The starting design is an 84-residue minibinder modelled against a helical surface of a bacteriocin immunity protein from Lactiplantibacillus.

Target sequence: MTDNEETTLKATLMQQMSAAYDDPKVMADPELKAILVTAATGLNSDDQTYTAVVSELSHSISEYYVGHGHHKVPESFSAIYHQIQADVEAGKLDDSVLRQQEWSGLMFGPIMF

Starting binder sequence: SLTAKEPLQIIKFNIAVLLEKNPPEAIMKSIKEIEYILKNPEFTDDLRLDFLKSLIERFSARGDKESKDFAKFAVKIYKKKKSQ

Backbone model:
Amino acid sequence: MTDNEETTLKATLMQQMSAAYDDPKVMADPELKAILVTAATGLNSDDQTYTAVVSELSHSISEYYVGHGHHKVPESFSAIYHQIQADVEAGKLDDSVLRQQEWSGLMFGPIMF
Amino acid sequence: SLTAKEPLQIIKFNIAVLLEKNPPEAIMKSIKEIEYILKNPEFTDDLRLDFLKSLIERFSARGDKESKDFAKFAVKIYKKKKSQ
């Protein structure tokens, strides 16, 4: 992944997270708000790589899905998760960012994404 | 196609992230962004007022005096702009 490509990925992710933060379903849920704040803090920090931030973000979304069910996941969060999947499929991100979610796949139905 | 709404959403989100960690810094950033948004002709007055309203709501919801005082300051700016 090039520096220009990472800058583009960060910009897209920040746009999606900012839209998600305005979602009334997200505003009403401290857990969902905390997921976004943690990810944005990581993106604004020199202490974490982009891949590390996205790995934690995708894991947090998956944990929320598992703990609450797919009907509780706002479309704004599904959009973020789908973008991460698309970036992995395009070879822009290491598939390790999704690895933890996949090893339980046989015990869960399709992810609503 | 991008609209002026998307940059304002990003600015509001970054302020919200700062506000969770450091209210004085979030206030300073908010002052800078208010000045930028009011001076930049790219933004419509409706977008400027919506941005100010969002900041007022977020800072008013805080428990600390500095955030509440900033919210009162932002209300003055909102009312002045709305009267134009």

Binder helix 1 supplies most of the interface. Its Phe13 nestles among target Met14, Met17, Ser18, Tyr21, Leu36 and Ala40, while binder Ile10, Ala16, Val17 and Glu20 rest against target Gln15, Tyr21, Ala40 and Val37, respectively. Target Asp22 takes a hydrogen bond from binder Gln9 and forms salt bridges with binder Lys12 and Arg58. All structures and binding effects described here are predicted by computation, not measured in a laboratory.

## Step 1: positions 13, 17 and 20

Taken together, tyrosine in place of Phe13, methionine in place of Val17 and aspartate in place of Glu20 are predicted to disfavor binding strongly. The original residues cover a largely nonpolar target patch, and the variant has no reliable placement. An added hydroxyl or altered side-chain lengths may spoil the fit, but the effects cannot be separated.

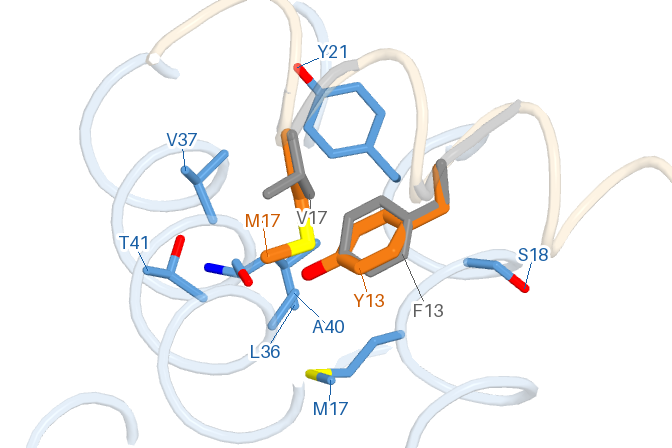
Tyrosine in place of Phe13 and methionine in place of Val17, overlaid on the earlier pose near target Tyr21 and Ala40, with old side chains gray, new ones orange and target residues blue. These views use one predicted model apiece and draw its polar contacts as dashes; a bond that most other predictions lack is treated as absent in the text.

## Step 2: positions 12, 17 and 20

Arginine in place of Lys12, glutamate in place of Val17 and aspartate in place of Glu20 are expected to leave the binder far less able to bind. No dependable complex emerges. One possible cause is the charge introduced where valine meets the methyl group of target Ala40.

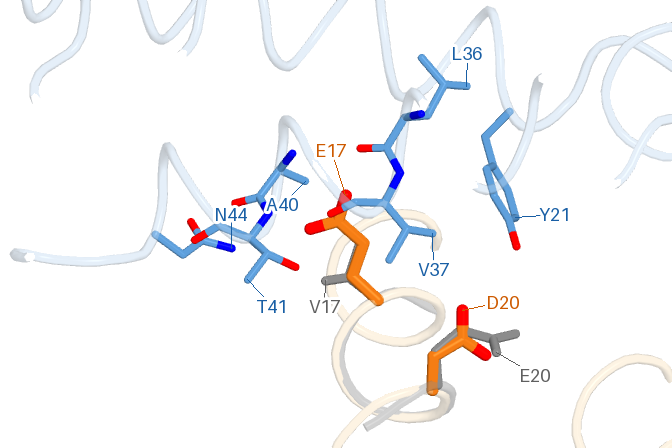
Glutamate in place of Val17 and aspartate in place of Glu20, overlaid on the earlier pose near target Val37 and Ala40.

## Step 3: positions 9, 17 and 20

With lysine in place of Gln9, glutamine in place of Val17 and phenylalanine in place of Glu20, the binder is modelled as a much looser partner. The original residues contact target Asp22, Ala40 and Val37, respectively, and the new arrangement is uncertain. Lysine could complement Asp22, so suspicion falls tentatively on the other mutations.

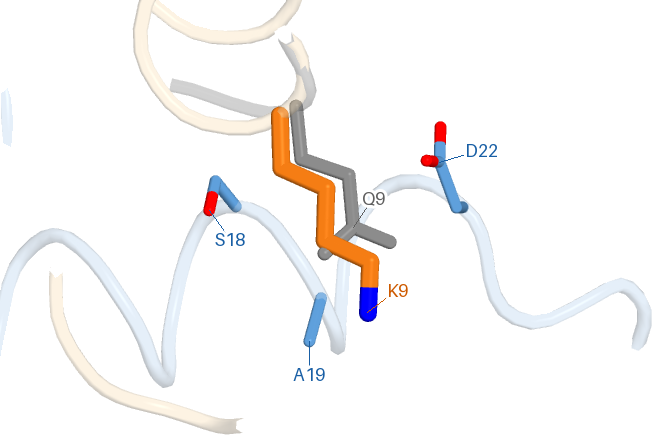
Lysine in place of Gln9, overlaid on the earlier pose near target Ser18 and Asp22.

## Step 4: position 17

For phenylalanine in place of Val17, the prediction is much weaker binding. Valine fits against target Ala40, whereas the variant cannot be positioned with confidence. The space probably cannot accommodate an aromatic ring.

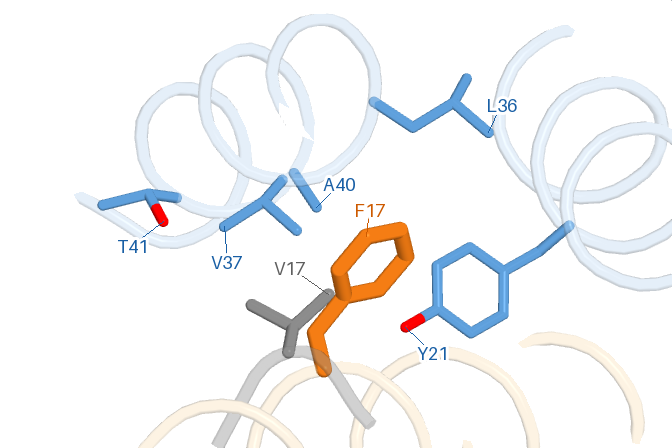
Phenylalanine in place of Val17, near target Val37, Ala40 and Thr41.

## Step 5: position 13

Benchmarked against the incumbent, still the starting design, lysine in place of Phe13 ranks far lower for predicted binding. No credible bound arrangement remains. The target pocket around Met17, Tyr21 and Leu36 presumably offers little compensation for burying a charge.

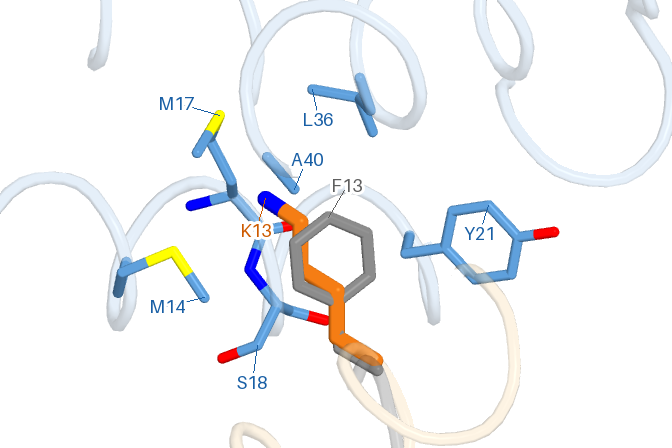
Lysine in place of Phe13, overlaid on the earlier pose near target Met17, Tyr21 and Leu36.

## Step 6: position 12

Here arginine in place of Lys12 keeps predicted binding about steady. Either residue forms a salt bridge with target Asp22, suggesting that the positive charge matters more than the group carrying it. The incumbent retains lysine.

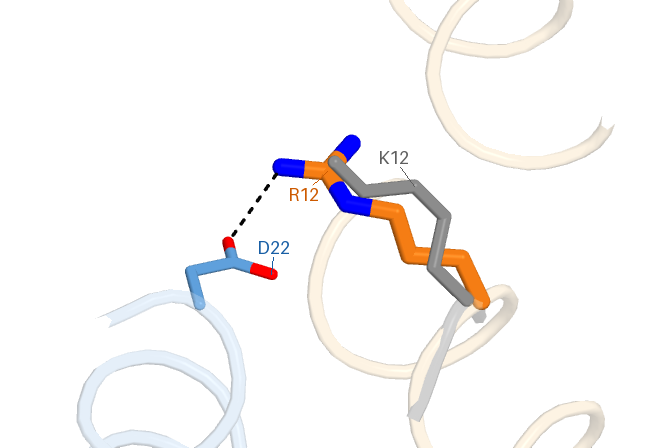
Arginine in place of Lys12, beside target Asp22.

## Step 7: position 13

Taken on its own, histidine in place of Phe13 appears to disfavor modelled binding strongly. The variant finds no convincing seat on the target. Although aromatic, histidine is smaller and more polar, and is probably a poor match for the methionine and leucine side chains around the original ring.

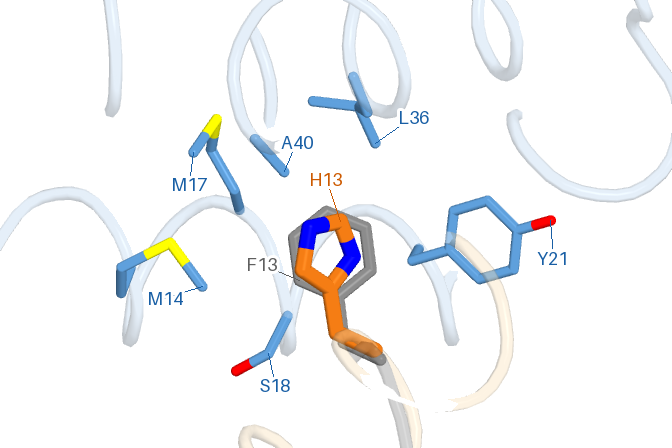
Histidine in place of Phe13, overlaid on the earlier pose near target Met14, Met17 and Leu36.

## Step 8: position 9

Arginine in place of Gln9 is expected to leave the binder better able to bind. Glutamine's hydrogen bond to target Asp22 gives way to one with target Ser18, and arginine lies along Ser18, Ala19 and Asp22. Its longer reach and positive charge plausibly suit this acidic spot. The variant becomes the incumbent.

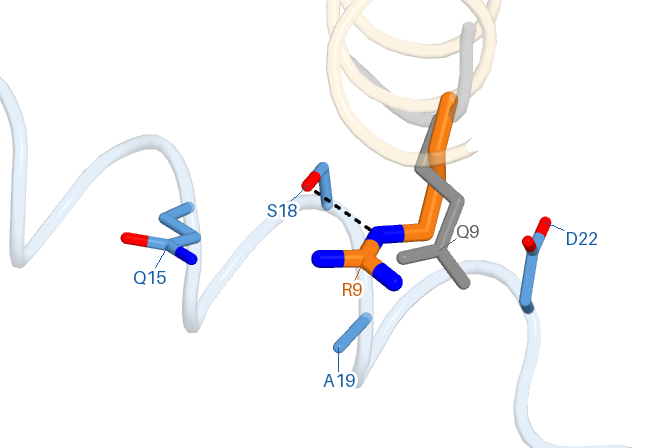
Arginine in place of Gln9, near target Ser18, Ala19 and Asp22.

## Step 9: position 26

With glycine in place of Ala26, the binder is modelled as an essentially unchanged partner. Neither residue at this helix 2 position makes lasting contact with the target, consistent with the neutral result. Alanine stays.

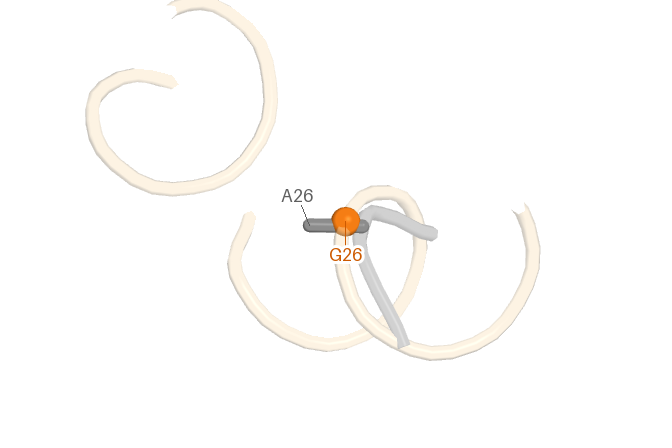
Glycine in place of Ala26, with no target residue close enough to show.

## Step 10: positions 10, 16 and 58

For glutamate in place of Ile10, glycine in place of Ala16 and tyrosine in place of Arg58, the prediction is much stronger binding. All three mutations pass into the incumbent.

On helix 3, Tyr58 keeps arginine's contact with target Tyr21, gives up the salt bridge to target Asp22 and reaches target Met27. The other positions loosen their hold: Glu10 only grazes target Met14, Gln15 and Ser18, and Gly16 scarcely meets target Tyr21. Binder Arg9 also loses its hydrogen bond to Ser18, and binder Asp50 now lies near the similarly charged Asp22. Aromatic packing by Tyr58 may outweigh these apparent costs, but no variant isolates its contribution.

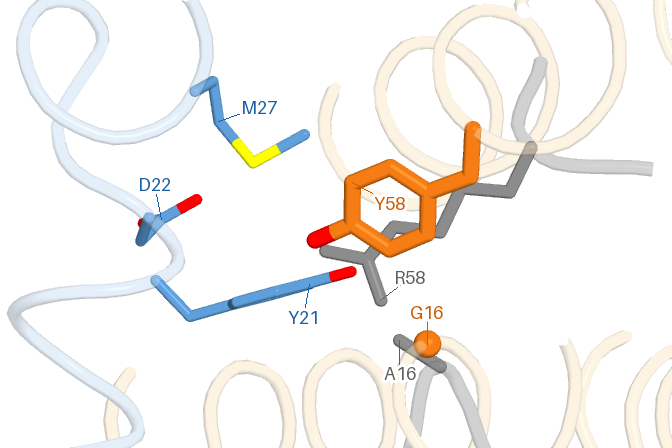
Tyrosine in place of Arg58 and glycine in place of Ala16, near target Tyr21, Asp22 and Met27.

## Step 11: position 62

Benchmarked against the incumbent, glutamine in place of Arg62 ranks about equally for predicted binding. This loop position has no persistent target contact with either side chain, so its charge seems dispensable. Arginine is retained.

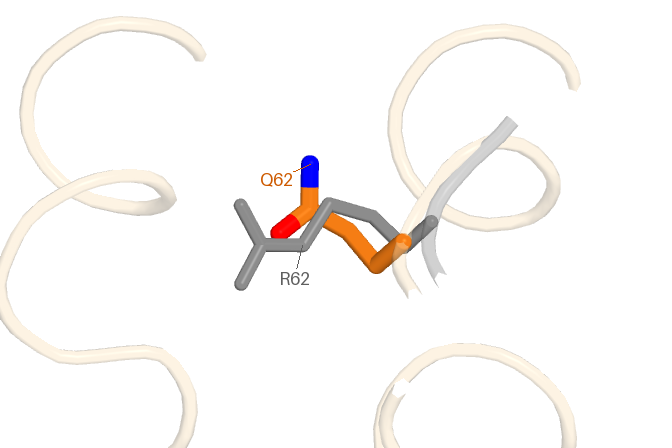
Glutamine in place of Arg62, with no target residue close enough to show.

## Step 12: positions 9, 20 and 57

Here isoleucine in place of Arg9, alanine in place of Glu20 and phenylalanine in place of Glu57 sharply lower predicted binding. In the incumbent, Arg9 forms a salt bridge with target Asp22, Glu20 rests on target Val37 and Glu57 brushes target Met27. The variant's placement is unresolved. Isoleucine cannot supply that salt bridge, which may account for part of the loss.

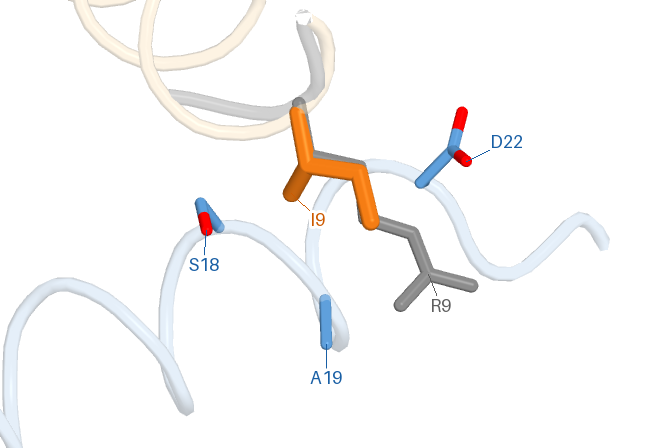
Isoleucine in place of Arg9, overlaid on the earlier pose near target Ser18 and Asp22.

## Step 13: position 13

Taken on its own, leucine in place of Phe13 is predicted to disfavor binding strongly. Leucine still meets target Met17, Ser18, Tyr21 and Ala40 but no longer reaches Met14 or Leu36, and binder Val17 loses contact with Ala40. Hydrophobicity alone thus seems insufficient without the size and flat shape of the phenyl ring.

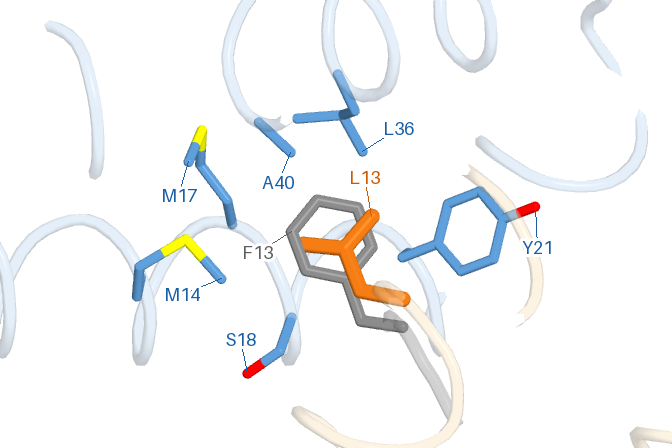
Leucine in place of Phe13, near target Met14, Tyr21 and Leu36.

## Step 14: positions 10, 13 and 58

Aspartate in place of Glu10, tyrosine in place of Phe13 and serine in place of Tyr58 are expected to leave the binder far less able to bind. No trustworthy complex results. Serine is probably too small to span target Tyr21 and Met27, and the pocket may resist a hydroxyl on residue 13, although neither explanation is tested alone.

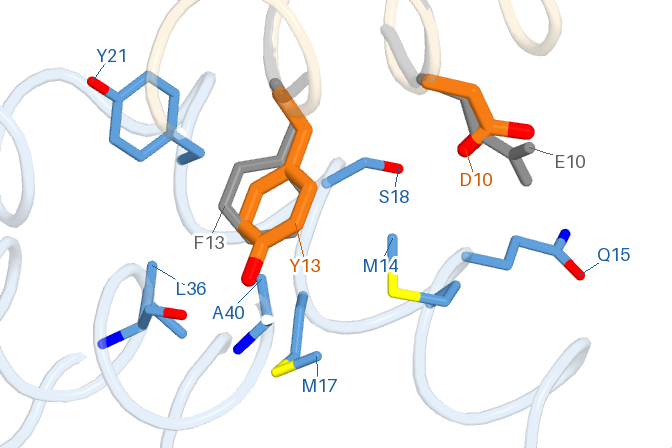
Tyrosine in place of Phe13 and aspartate in place of Glu10, overlaid on the earlier pose near target Met14, Gln15 and Tyr21.

## Step 15: position 77

With alanine in place of Ile77, the binder is modelled as a tighter partner. This helix 4 position has no sustained target contact before or after, so the contacts do not explain the gain. The mutation is carried forward.

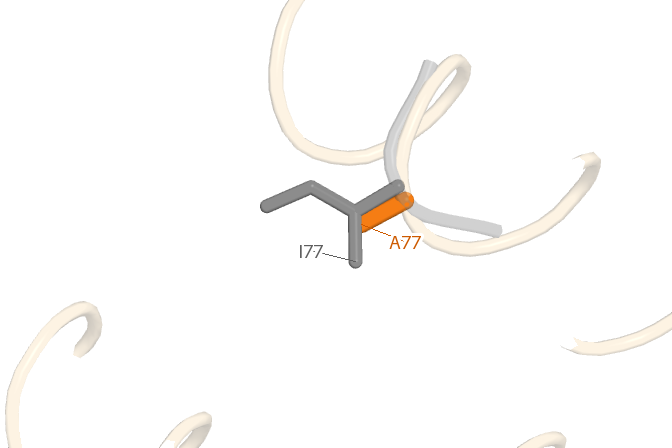
Alanine in place of Ile77, with no target residue close enough to show.

## Step 16: position 9

For histidine in place of Arg9, the prediction is much weaker binding, without a well-defined complex. Shorter and mostly uncharged at neutral pH, histidine probably cannot reproduce arginine's packing along target Ser18 and Ala19 or its salt bridge with Asp22.

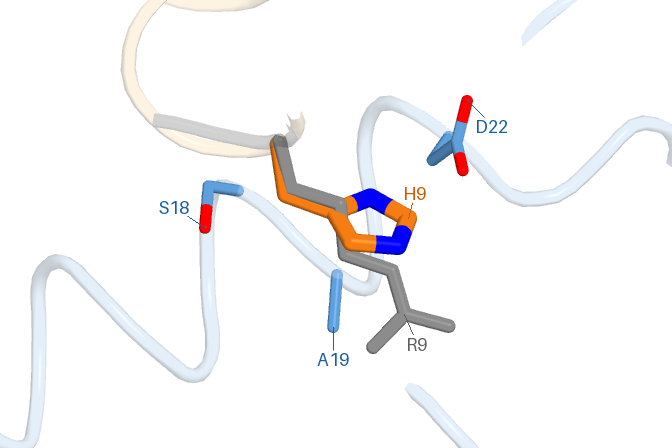
Histidine in place of Arg9, overlaid on the earlier pose near target Ser18, Ala19 and Asp22.

## Step 17: positions 10, 12 and 13

Benchmarked against the incumbent, the variant with tyrosine in place of Glu10, arginine in place of Lys12 and asparagine in place of Phe13 ranks far lower for predicted binding. Its contacts cannot be assigned reliably. Glu10 is peripheral and Arg12 is neutral in step 6, so a small polar residue in the Phe13 pocket is the likeliest cause, though unproven.

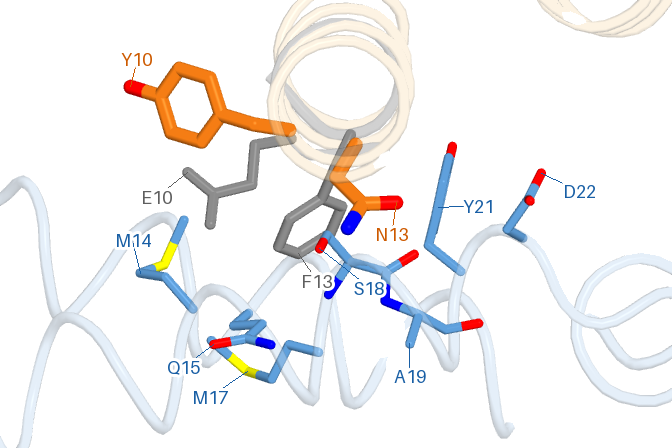
Asparagine in place of Phe13 and tyrosine in place of Glu10, overlaid on the earlier pose near target Met14, Gln15 and Tyr21.

## Final design and target preferences

The best design is the step 15 incumbent, which carries Arg9, Glu10, Gly16, Tyr58 and Ala77. It ranks far above the start for predicted binding, and its interface is modelled with confidence.

Final binder sequence: SLTAKEPLREIKFNIGVLLEKNPPEAIMKSIKEIEYILKNPEFTDDLRLDFLKSLIEYFSARGDKESKDFAKFAVKAYKKKKSQ

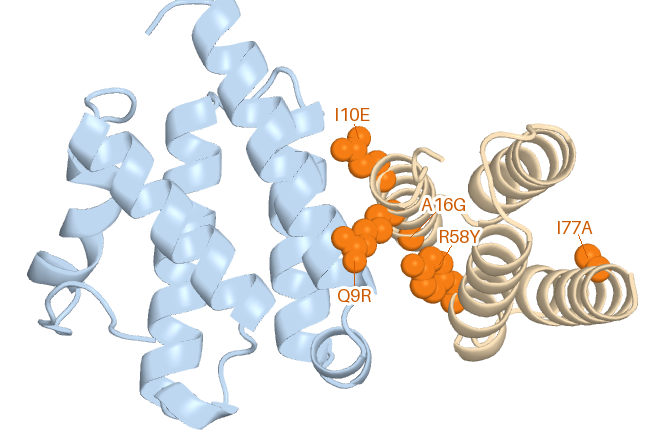
The final complex, with the target pale blue, the binder pale orange and side chains that differ from the start as orange spheres.

The predictions favor phenylalanine at binder position 13, filling the target pocket from Met14 to Leu36 and Ala40, with a compact valine at position 17 beside it. Target Asp22 is best served by arginine at position 9 and either lysine or arginine at position 12. Tyrosine at position 58, against target Tyr21 and Met27, is favored in combination with Glu10 and Gly16. At the margins, binder Glu6 hydrogen-bonds to target Gln15, and binder Glu20 and Lys21 rest on target Val37 and Thr41, although none is varied alone.

The predictions argue against smaller, polar or charged residues at position 13, a bulky ring at position 17 and histidine at position 9. Tyrosine at position 13, polar residues at position 17 and isoleucine at position 9 also look unfavorable, but that evidence comes only from combined mutations.